# Side-chain swaps in a nanobody against a Caudoviricetes Mrr domain protein

The target is a restriction endonuclease type IV Mrr domain-containing protein from Caudoviricetes.

Target sequence: MSKSKAKGTAFETLIVGYLKDTYPNVERRTLSGVHDKGDIAGTNKKLIWECKDHKTLNFSGWLKEAEVERGNANAEYGIVVAKRRGHGDAGAQYAVLTLEALVQLLKKAGLV

Starting nanobody, numbered sequentially: EVQLVESGGGLVQAGGSLRLSCVASGIISSSSSTAWYRQPPGNERDWVATIFSDDPVYADSVKGRFTVSRDNAKNTLYLQMNSLEPEDTATYYCWDQLSGIWGQGTLVTVSS

Predicted starting complex, target first:
Amino acid sequence: MSKSKAKGTAFETLIVGYLKDTYPNVERRTLSGVHDKGDIAGTNKKLIWECKDHKTLNFSGWLKEAEVERGNANAEYGIVVAKRRGHGDAGAQYAVLTLEALVQLLKKAGLV
Amino acid sequence: EVQLVESGGGLVQAGGSLRLSCVASGIISSSSSTAWYRQPPGNERDWVATIFSDDPVYADSVKGRFTVSRDNAKNTLYLQMNSLEPEDTATYYCWDQLSGIWGQGTLVTVSS
Repeated sequence: MSKSKAKGTAFETLIVGYLKDTYPNVERRTLSGVHDKGDIAGTNKKLIWECKDHKTLNFSGWLKEAEVERGNANAEYGIVVAKRRGHGDAGAQYAVLTLEALVQLLKKAGLV
Repeated sequence: EVQLVESGGGLVQAGGSLRLSCVASGIISSSSSTAWYRQPPGNERDWVATIFSDDPVYADSVKGRFTVSRDNAKNTLYLQMNSLEPEDTATYYCWDQLSGIWGQGTLVTVSS
């Protein structure tokens, strides 16, 4: 737990730092409750964020985790933020959604 | 116009079973993300289950007791509820992620 948790915590901190320019109240979520609502709090009630820093990518499994968290939070979007090996900048990391979720976002953005 | 219509609600004794249906009318994408929610009397709407792509995902409170399934030929989503408890009393809604549309709800009352 110590090394894995420390690595995951560092990645969450990196992403929070990046998101602070957009969401001034963003912070890491302390997961001590009954229901998991994602790793990051303070953005928008419709969004949950699941951060993953693992050697092996598992988008299918991570998207299922994000869906549980989205449901628990009564949010609209569950977003996986995944560490991109060899890339240190927060904005260069993967942001992963299902195609359906992305299309819904594109509709709201007027790009359809 | 797209509409979702739930049915199958009613009064059932604790320990009993009930199957809810959600029929889509109009043009709905055969989206892989359709969900059940419930609203207990005097409380907020809670997520119950999602058909996420071809895999179901459940809230912890219903896992092992509820099963969500889909009949694409009938454009119908089902929620099989077993081992019902008084805490399951709620108005049950289906929700389609792509369209953002909610059904009108069907009331389930579980008596002790």

All structures described here, and every gain, loss or neutral effect, are computational estimates rather than measurements.

## Trial 1: Gln97 to Phe

The binder's Gln97, in CDR3, makes a backbone hydrogen bond to target Gln104. Swapping it for Phe leaves predicted affinity about level, so the starting design remains the reference, the design that each trial modifies and is compared with. The ring rests against target Tyr77, Glu100, Ala101 and Gln104, but the hydrogen bond disappears and binder Leu98 loses touch with target Val103. These changes may cancel.

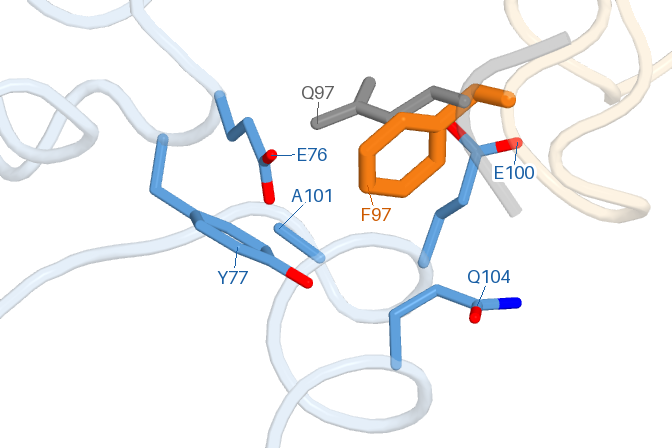
Gln97 to Phe, with the old side chain gray, the new one orange, and target residues including Tyr77 and Gln104 blue. Each close-up shows one of several predicted models, with close polar atoms joined by dashes; the text goes by what most predictions agree on, which may be fewer bonds.

## Trial 2: Leu98 to Asp

Leu98 in CDR3 lies against target Glu100 and Val103, and its backbone hydrogen-bonds to Glu100. Asp here is computed to be strongly unfavorable and is dropped. The variant has no reliable modelled binding mode. Replacing a hydrophobic group with a carboxylate beside a valine and a glutamate probably costs packing and adds repulsion.

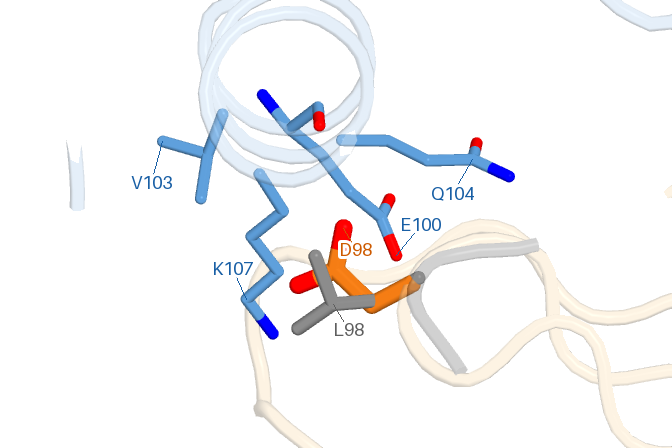
Leu98 to Asp, overlaid on the reference pose, with target Glu100 and Val103.

## Trial 3: Ser33 to Asp

In CDR1, Ser33 hydrogen-bonds through its backbone to target Glu100. The swap to Asp is neutral by the score and is not kept. The backbone bond survives and Asp33 touches Glu100, despite their like charges. Elsewhere, binder Trp47 reaches target Asn72, while the salt bridge from binder Asp55 to target Lys64 and some packing are lost. A bond made by the backbone may explain the tolerance.

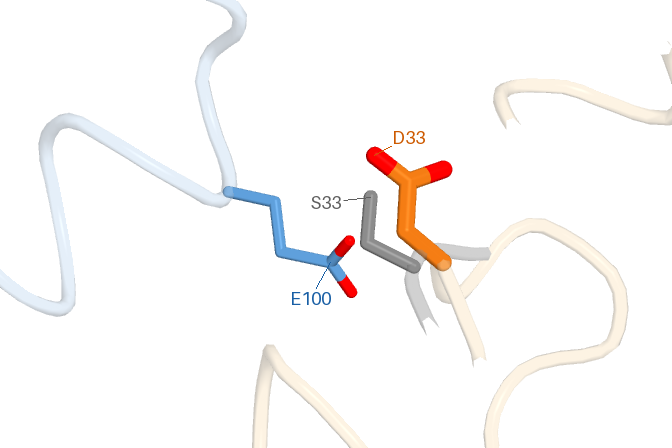
Ser33 to Asp beside target Glu100.

## Trial 4: Phe52 to Gly

Phe52 in CDR2 sits against Leu63, Glu67 and Thr98 of the target. Swapping it for Gly is predicted to diminish binding sharply, and Phe stays. No dependable complex emerges, which suggests that the ring supplies packing central to the interface.

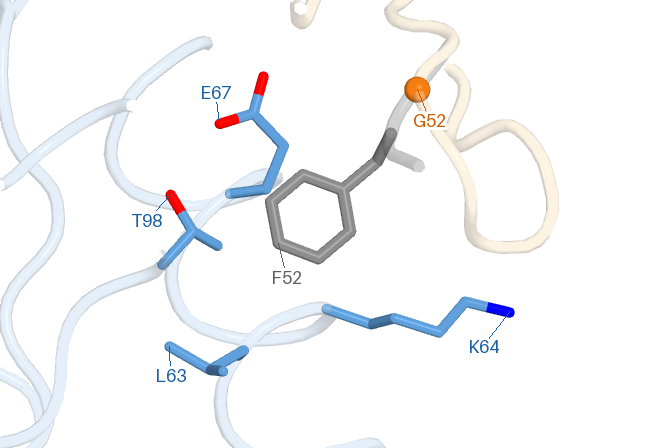
Phe52 to Gly, superimposed on the reference pose, with target Leu63, Glu67 and Thr98.

## Trial 5: Gln97 to Asp

Binder Gln97, with its backbone bond to target Gln104, now becomes Asp. The computed effect is negligible, and the reference stands. Asp97 preserves that bond and contacts the like-charged target Glu100, while binder Leu98 again leaves target Val103. The identity of this side chain appears to matter little.

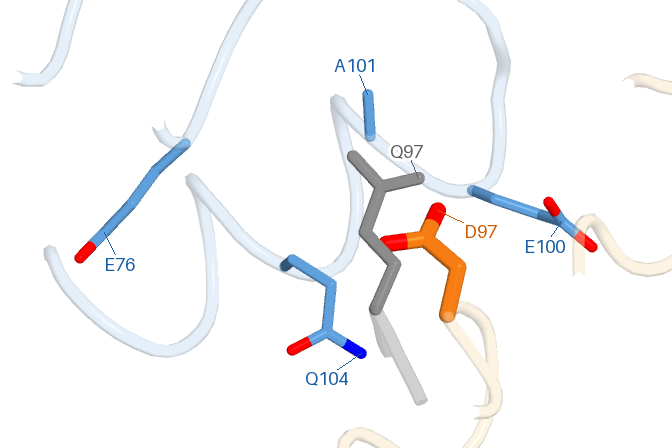
Gln97 to Asp near target Glu100 and Gln104.

## Trial 6: Ser31 to Thr

Ser31 in CDR1 hydrogen-bonds to target Glu100. With Thr in its place, predicted affinity is essentially unchanged, so Ser is retained. Thr31 only grazes Glu100, implying that the original bond contributes little.

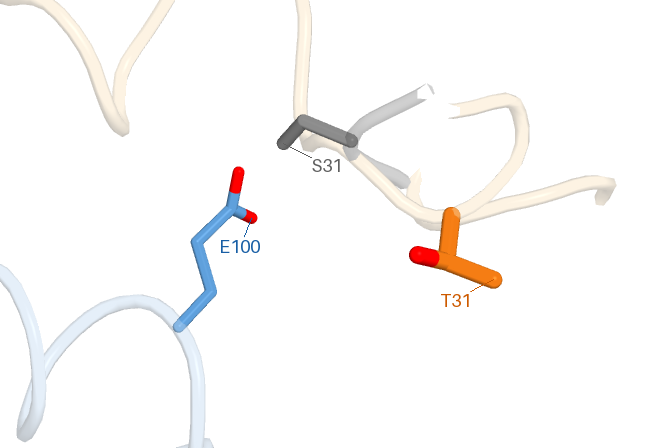
Ser31 to Thr alongside target Glu100.

## Trial 7: Val57 to Asn

Val57 in CDR2 nestles against Lys64, Glu67 and Val68 on a target helix. The Asn variant is inferior by the score and is set aside. Asn57 keeps the Glu67 contact and hydrogen-bonds to Lys64, as does the backbone of binder Pro56. However, it no longer reaches Val68, and binder Phe52 parts from Glu67. The new polar bonds apparently fail to repay the lost packing.

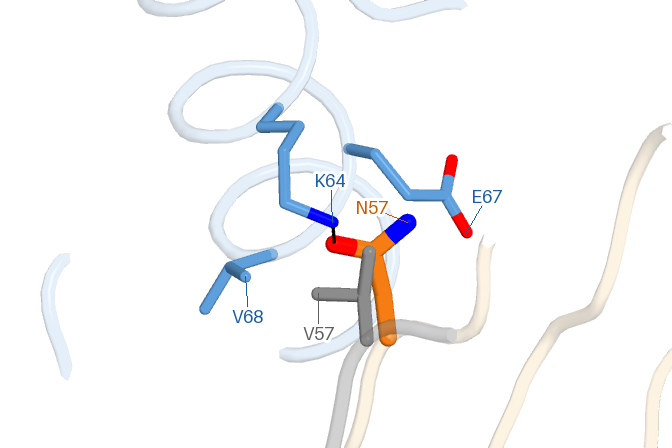
Val57 to Asn facing target Lys64, Glu67 and Val68.

## Trial 8: Gln97 to His

His replaces binder Gln97, whose backbone bonds to target Gln104. This swap is predicted neither to boost nor to diminish binding appreciably, and it is not adopted. His97 leans on target Glu100, while the Gln104 bond and the contact between binder Leu98 and target Val103 are lost. Since Phe, Asp and His all fare like Gln, the position seems permissive.

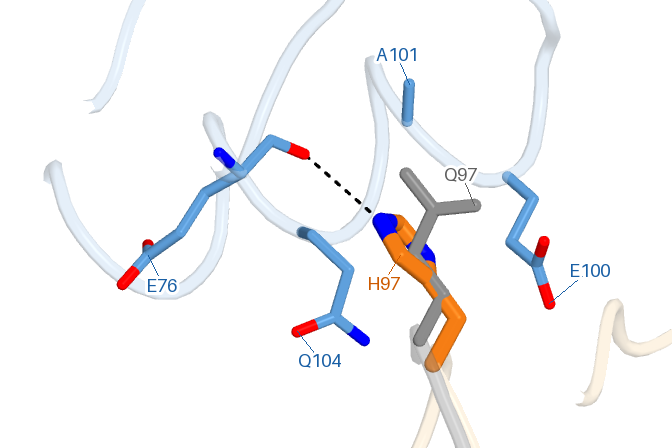
Gln97 to His with target Glu100, Ala101 and Gln104.

## Trial 9: Phe52 to Arg

Arg takes the place of binder Phe52, the ring against target Leu63, Glu67 and Thr98. Predicted affinity is far lower, and the swap is discarded. The variant cannot be placed on the target with confidence. Although Arg could in principle pair with Glu67, a flexible, charged chain is probably a poor substitute for a flat hydrophobic ring.

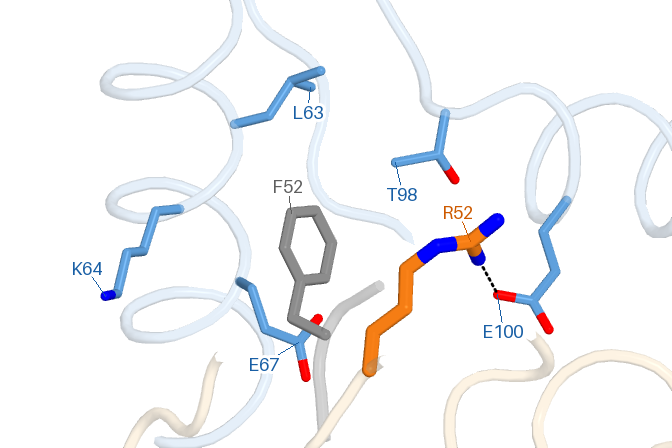
Phe52 to Arg among target Leu63, Lys64, Glu67 and Thr98.

## Trial 10: Asp55 to Asn

Asp55 in CDR2 touches target Lys64 and forms a salt bridge with it. The Asn variant is on a par with the reference by the score, so Asp remains. Asn55 makes no persistent contact with the target, and binder Val57 slips away from target Glu67. The salt bridge appears dispensable, perhaps because water competes for both charges.

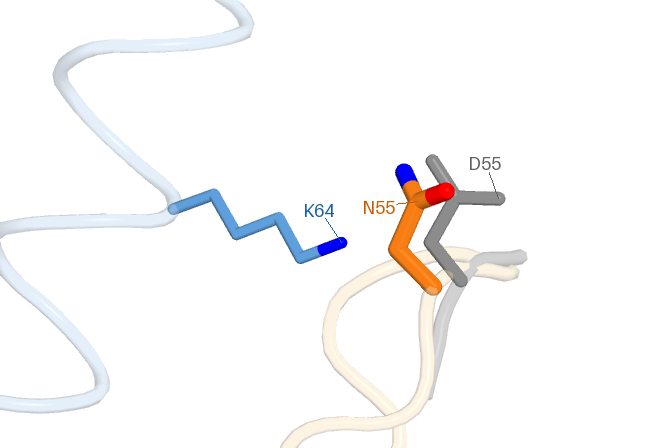
Asp55 to Asn near target Lys64.

## Trial 11: Phe52 to Asp

Binder Phe52 is swapped for Asp at its site against target Leu63, Glu67 and Thr98. The change is computed to be highly unfavorable and is rejected. The modelled placement is again unreliable. Loss of the ring is the likely common cause with Gly and Arg, and repulsion from Glu67 may add to it here.

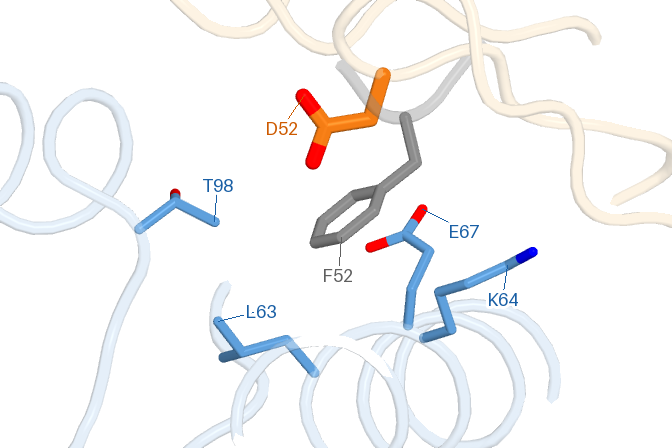
Phe52 to Asp, set onto the reference pose, with target Leu63, Glu67 and Thr98.

## Trial 12: Gly100 to Asp

The binder's Gly100, in CDR3, has no lasting contact with the target. Asp at this position is predicted to boost binding, and the variant becomes the reference. Asp100 forms a salt bridge with target Lys108, and binder Gln97 gains a contact with target Ala101. The benefit plausibly comes from adding a complementary charge at a previously unused position.

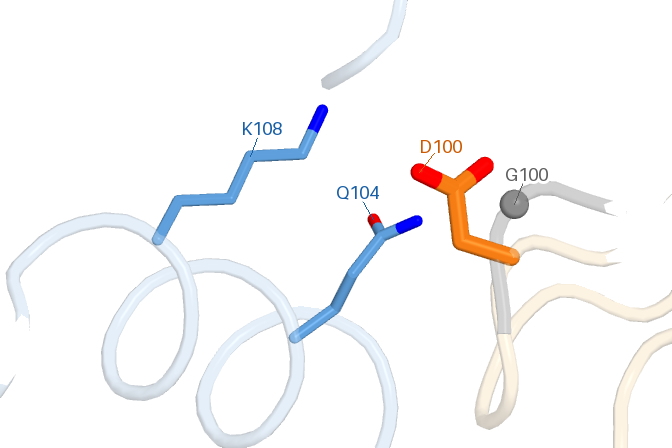
Gly100 to Asp with target Gln104 and Lys108.

## Trial 13: Phe52 to Trp

In the reference, now carrying Asp100, Trp replaces the Phe52 that contacts target Leu63, Glu67 and Thr98. Predicted affinity is lower, and Phe is kept. Trp52 still meets Leu63 and Glu67 but trades Thr98 for Lys64. An aromatic ring seems sufficient to hold the pose, although the larger one apparently fits less well.

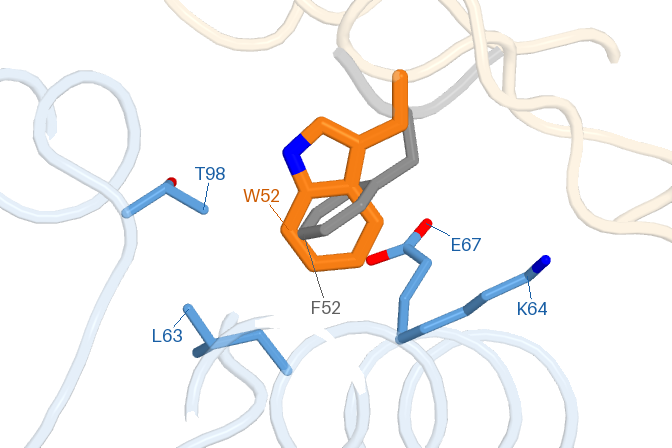
Phe52 to Trp against target Leu63, Lys64, Glu67 and Thr98.

## Trial 14: Asp55 to Tyr

Binder Asp55, the salt-bridge partner of target Lys64, becomes Tyr. By the score this variant is inferior, and it goes no further. Tyr55 touches Lys64 without pairing charges. At target Glu100, binder Ser33 gains a hydrogen bond and binder Leu98 loses its backbone bond. Because Asn also removes the salt bridge at no clear cost, the bulk of Tyr is the likelier problem.

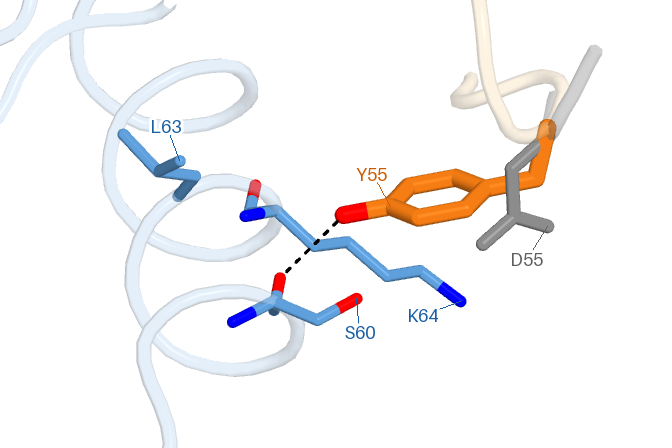
Asp55 to Tyr near target Ser60, Leu63 and Lys64.

## Trial 15: Ser33 to Thr

Binder Ser33, whose backbone bonds to target Glu100, is swapped for Thr. The result is computed to be favorable, and Thr33 joins Asp100 in the new reference. Thr33 retains the backbone bond and adds a side-chain hydrogen bond to Glu100. Its branched shape may orient the hydroxyl better than Ser does, whereas Asp normally has no hydrogen to donate.

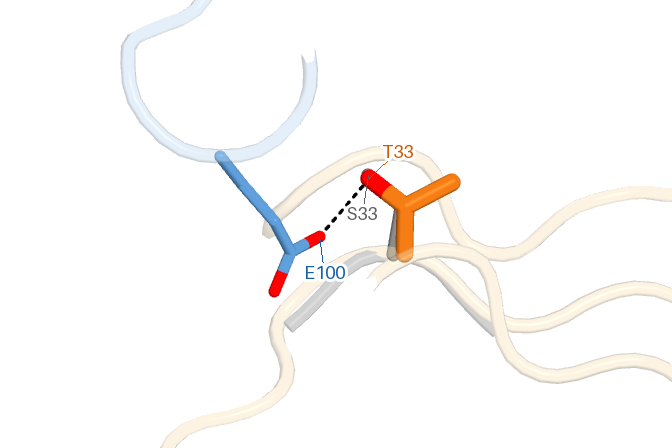
Ser33 to Thr next to target Glu100.

## Trial 16: Thr50 to Glu

Thr50 in CDR2 both presses against target Glu67 and hydrogen-bonds to it. With Glu here, predicted affinity is much lower, and the reference is unchanged. No credible bound arrangement is found. The swap probably replaces a compact hydrogen-bond donor with a longer acid that crowds and repels Glu67.

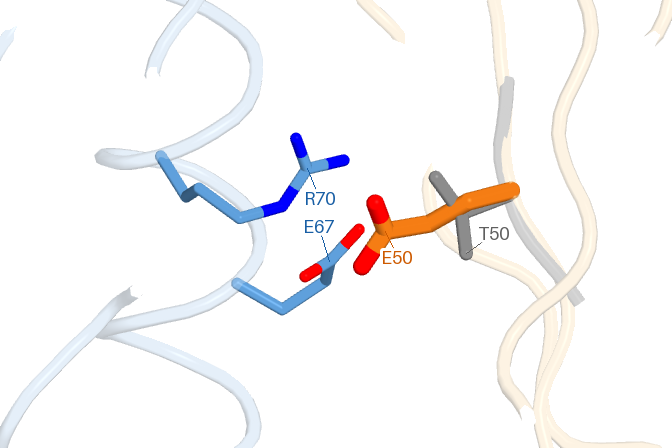
Thr50 to Glu, overlaid on the reference pose, with target Glu67 and Arg70.

## Trial 17: Ser32 to Gly, Val57 to Leu, Gln97 to Phe and Ser99 to Glu

These binder swaps are made together. In the reference, Ser32 in CDR1 hydrogen-bonds to target Glu100 through both backbone and side chain, and Val57 contacts target Lys64 and Val68. Gln97 touches target Ala101, while Ser99 in CDR3 has no consistent partner. The combination is superior by the score, and all four swaps are carried forward.

Gly32 only brushes Glu100, but Leu57 spans Lys64, Glu67 and Val68. Phe97 lies against target Tyr77, Glu100, Ala101 and Gln104, with a backbone bond to Gln104, and Glu99 forms a salt bridge with target Lys107. Broader packing and the new charge pair may outweigh the bonds lost with Ser32. No single swap can be credited, and Phe97 alone is neutral in the starting design.

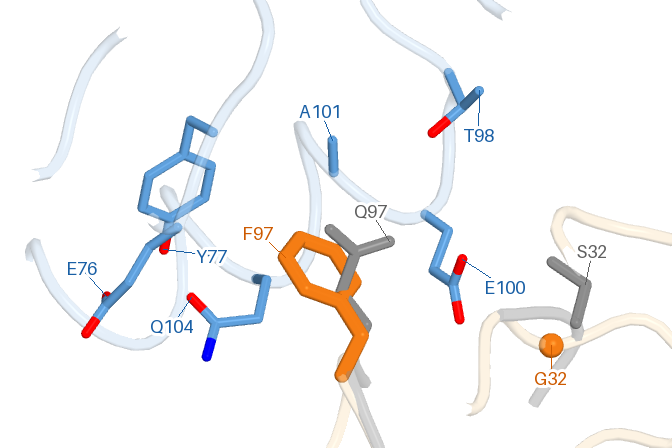
Gln97 to Phe and Ser32 to Gly, with target Tyr77, Glu100, Ala101 and Gln104.

## The final design

The best design overall is that of trial 17, carrying Gly32, Thr33, Leu57, Phe97, Glu99 and Asp100. Its predicted affinity is far higher than that of the starting nanobody, and its interface is modelled with confidence.

Final sequence: EVQLVESGGGLVQAGGSLRLSCVASGIISSSGTTAWYRQPPGNERDWVATIFSDDPLYADSVKGRFTVSRDNAKNTLYLQMNSLEPEDTATYYCWDFLEDIWGQGTLVTVSS

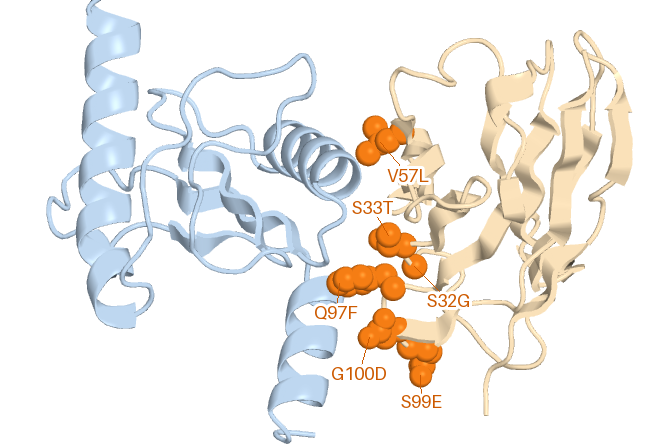
The final complex, with the target pale blue, the binder pale orange and the side chains that differ from the start as orange spheres.

## What the target wants from a binder

Along the target helix bearing Leu63, Lys64, Glu67 and Val68, the predictions favor close packing from CDR2. Binder position 52 does best with Phe, position 57 suits an aliphatic residue such as Val or Leu, and Thr50 supplies a small hydrogen-bond donor for Glu67. The binder's framework adds contacts that no trial tests, including Tyr37 and Trp95 (at the start of CDR3) with target Arg70, the Arg45 backbone with target Asn74, and Trp47 with target Val68 and Gly71.

Along the target helix running from Glu100 to Lys108, the predictions favor Thr at binder position 33 to bond with Glu100, Leu at 98 for packing, and Asp at 100 to pair with Lys108. Glu99 opposite Lys107 fits the same pattern, though it is tested only in combination. Binder positions 31 and 97 tolerate the swaps tried.

The predictions argue against acids at binder positions 50, 52 and 98, loss or enlargement of the ring at 52, a polar amide at 57, and a bulky aromatic at 55.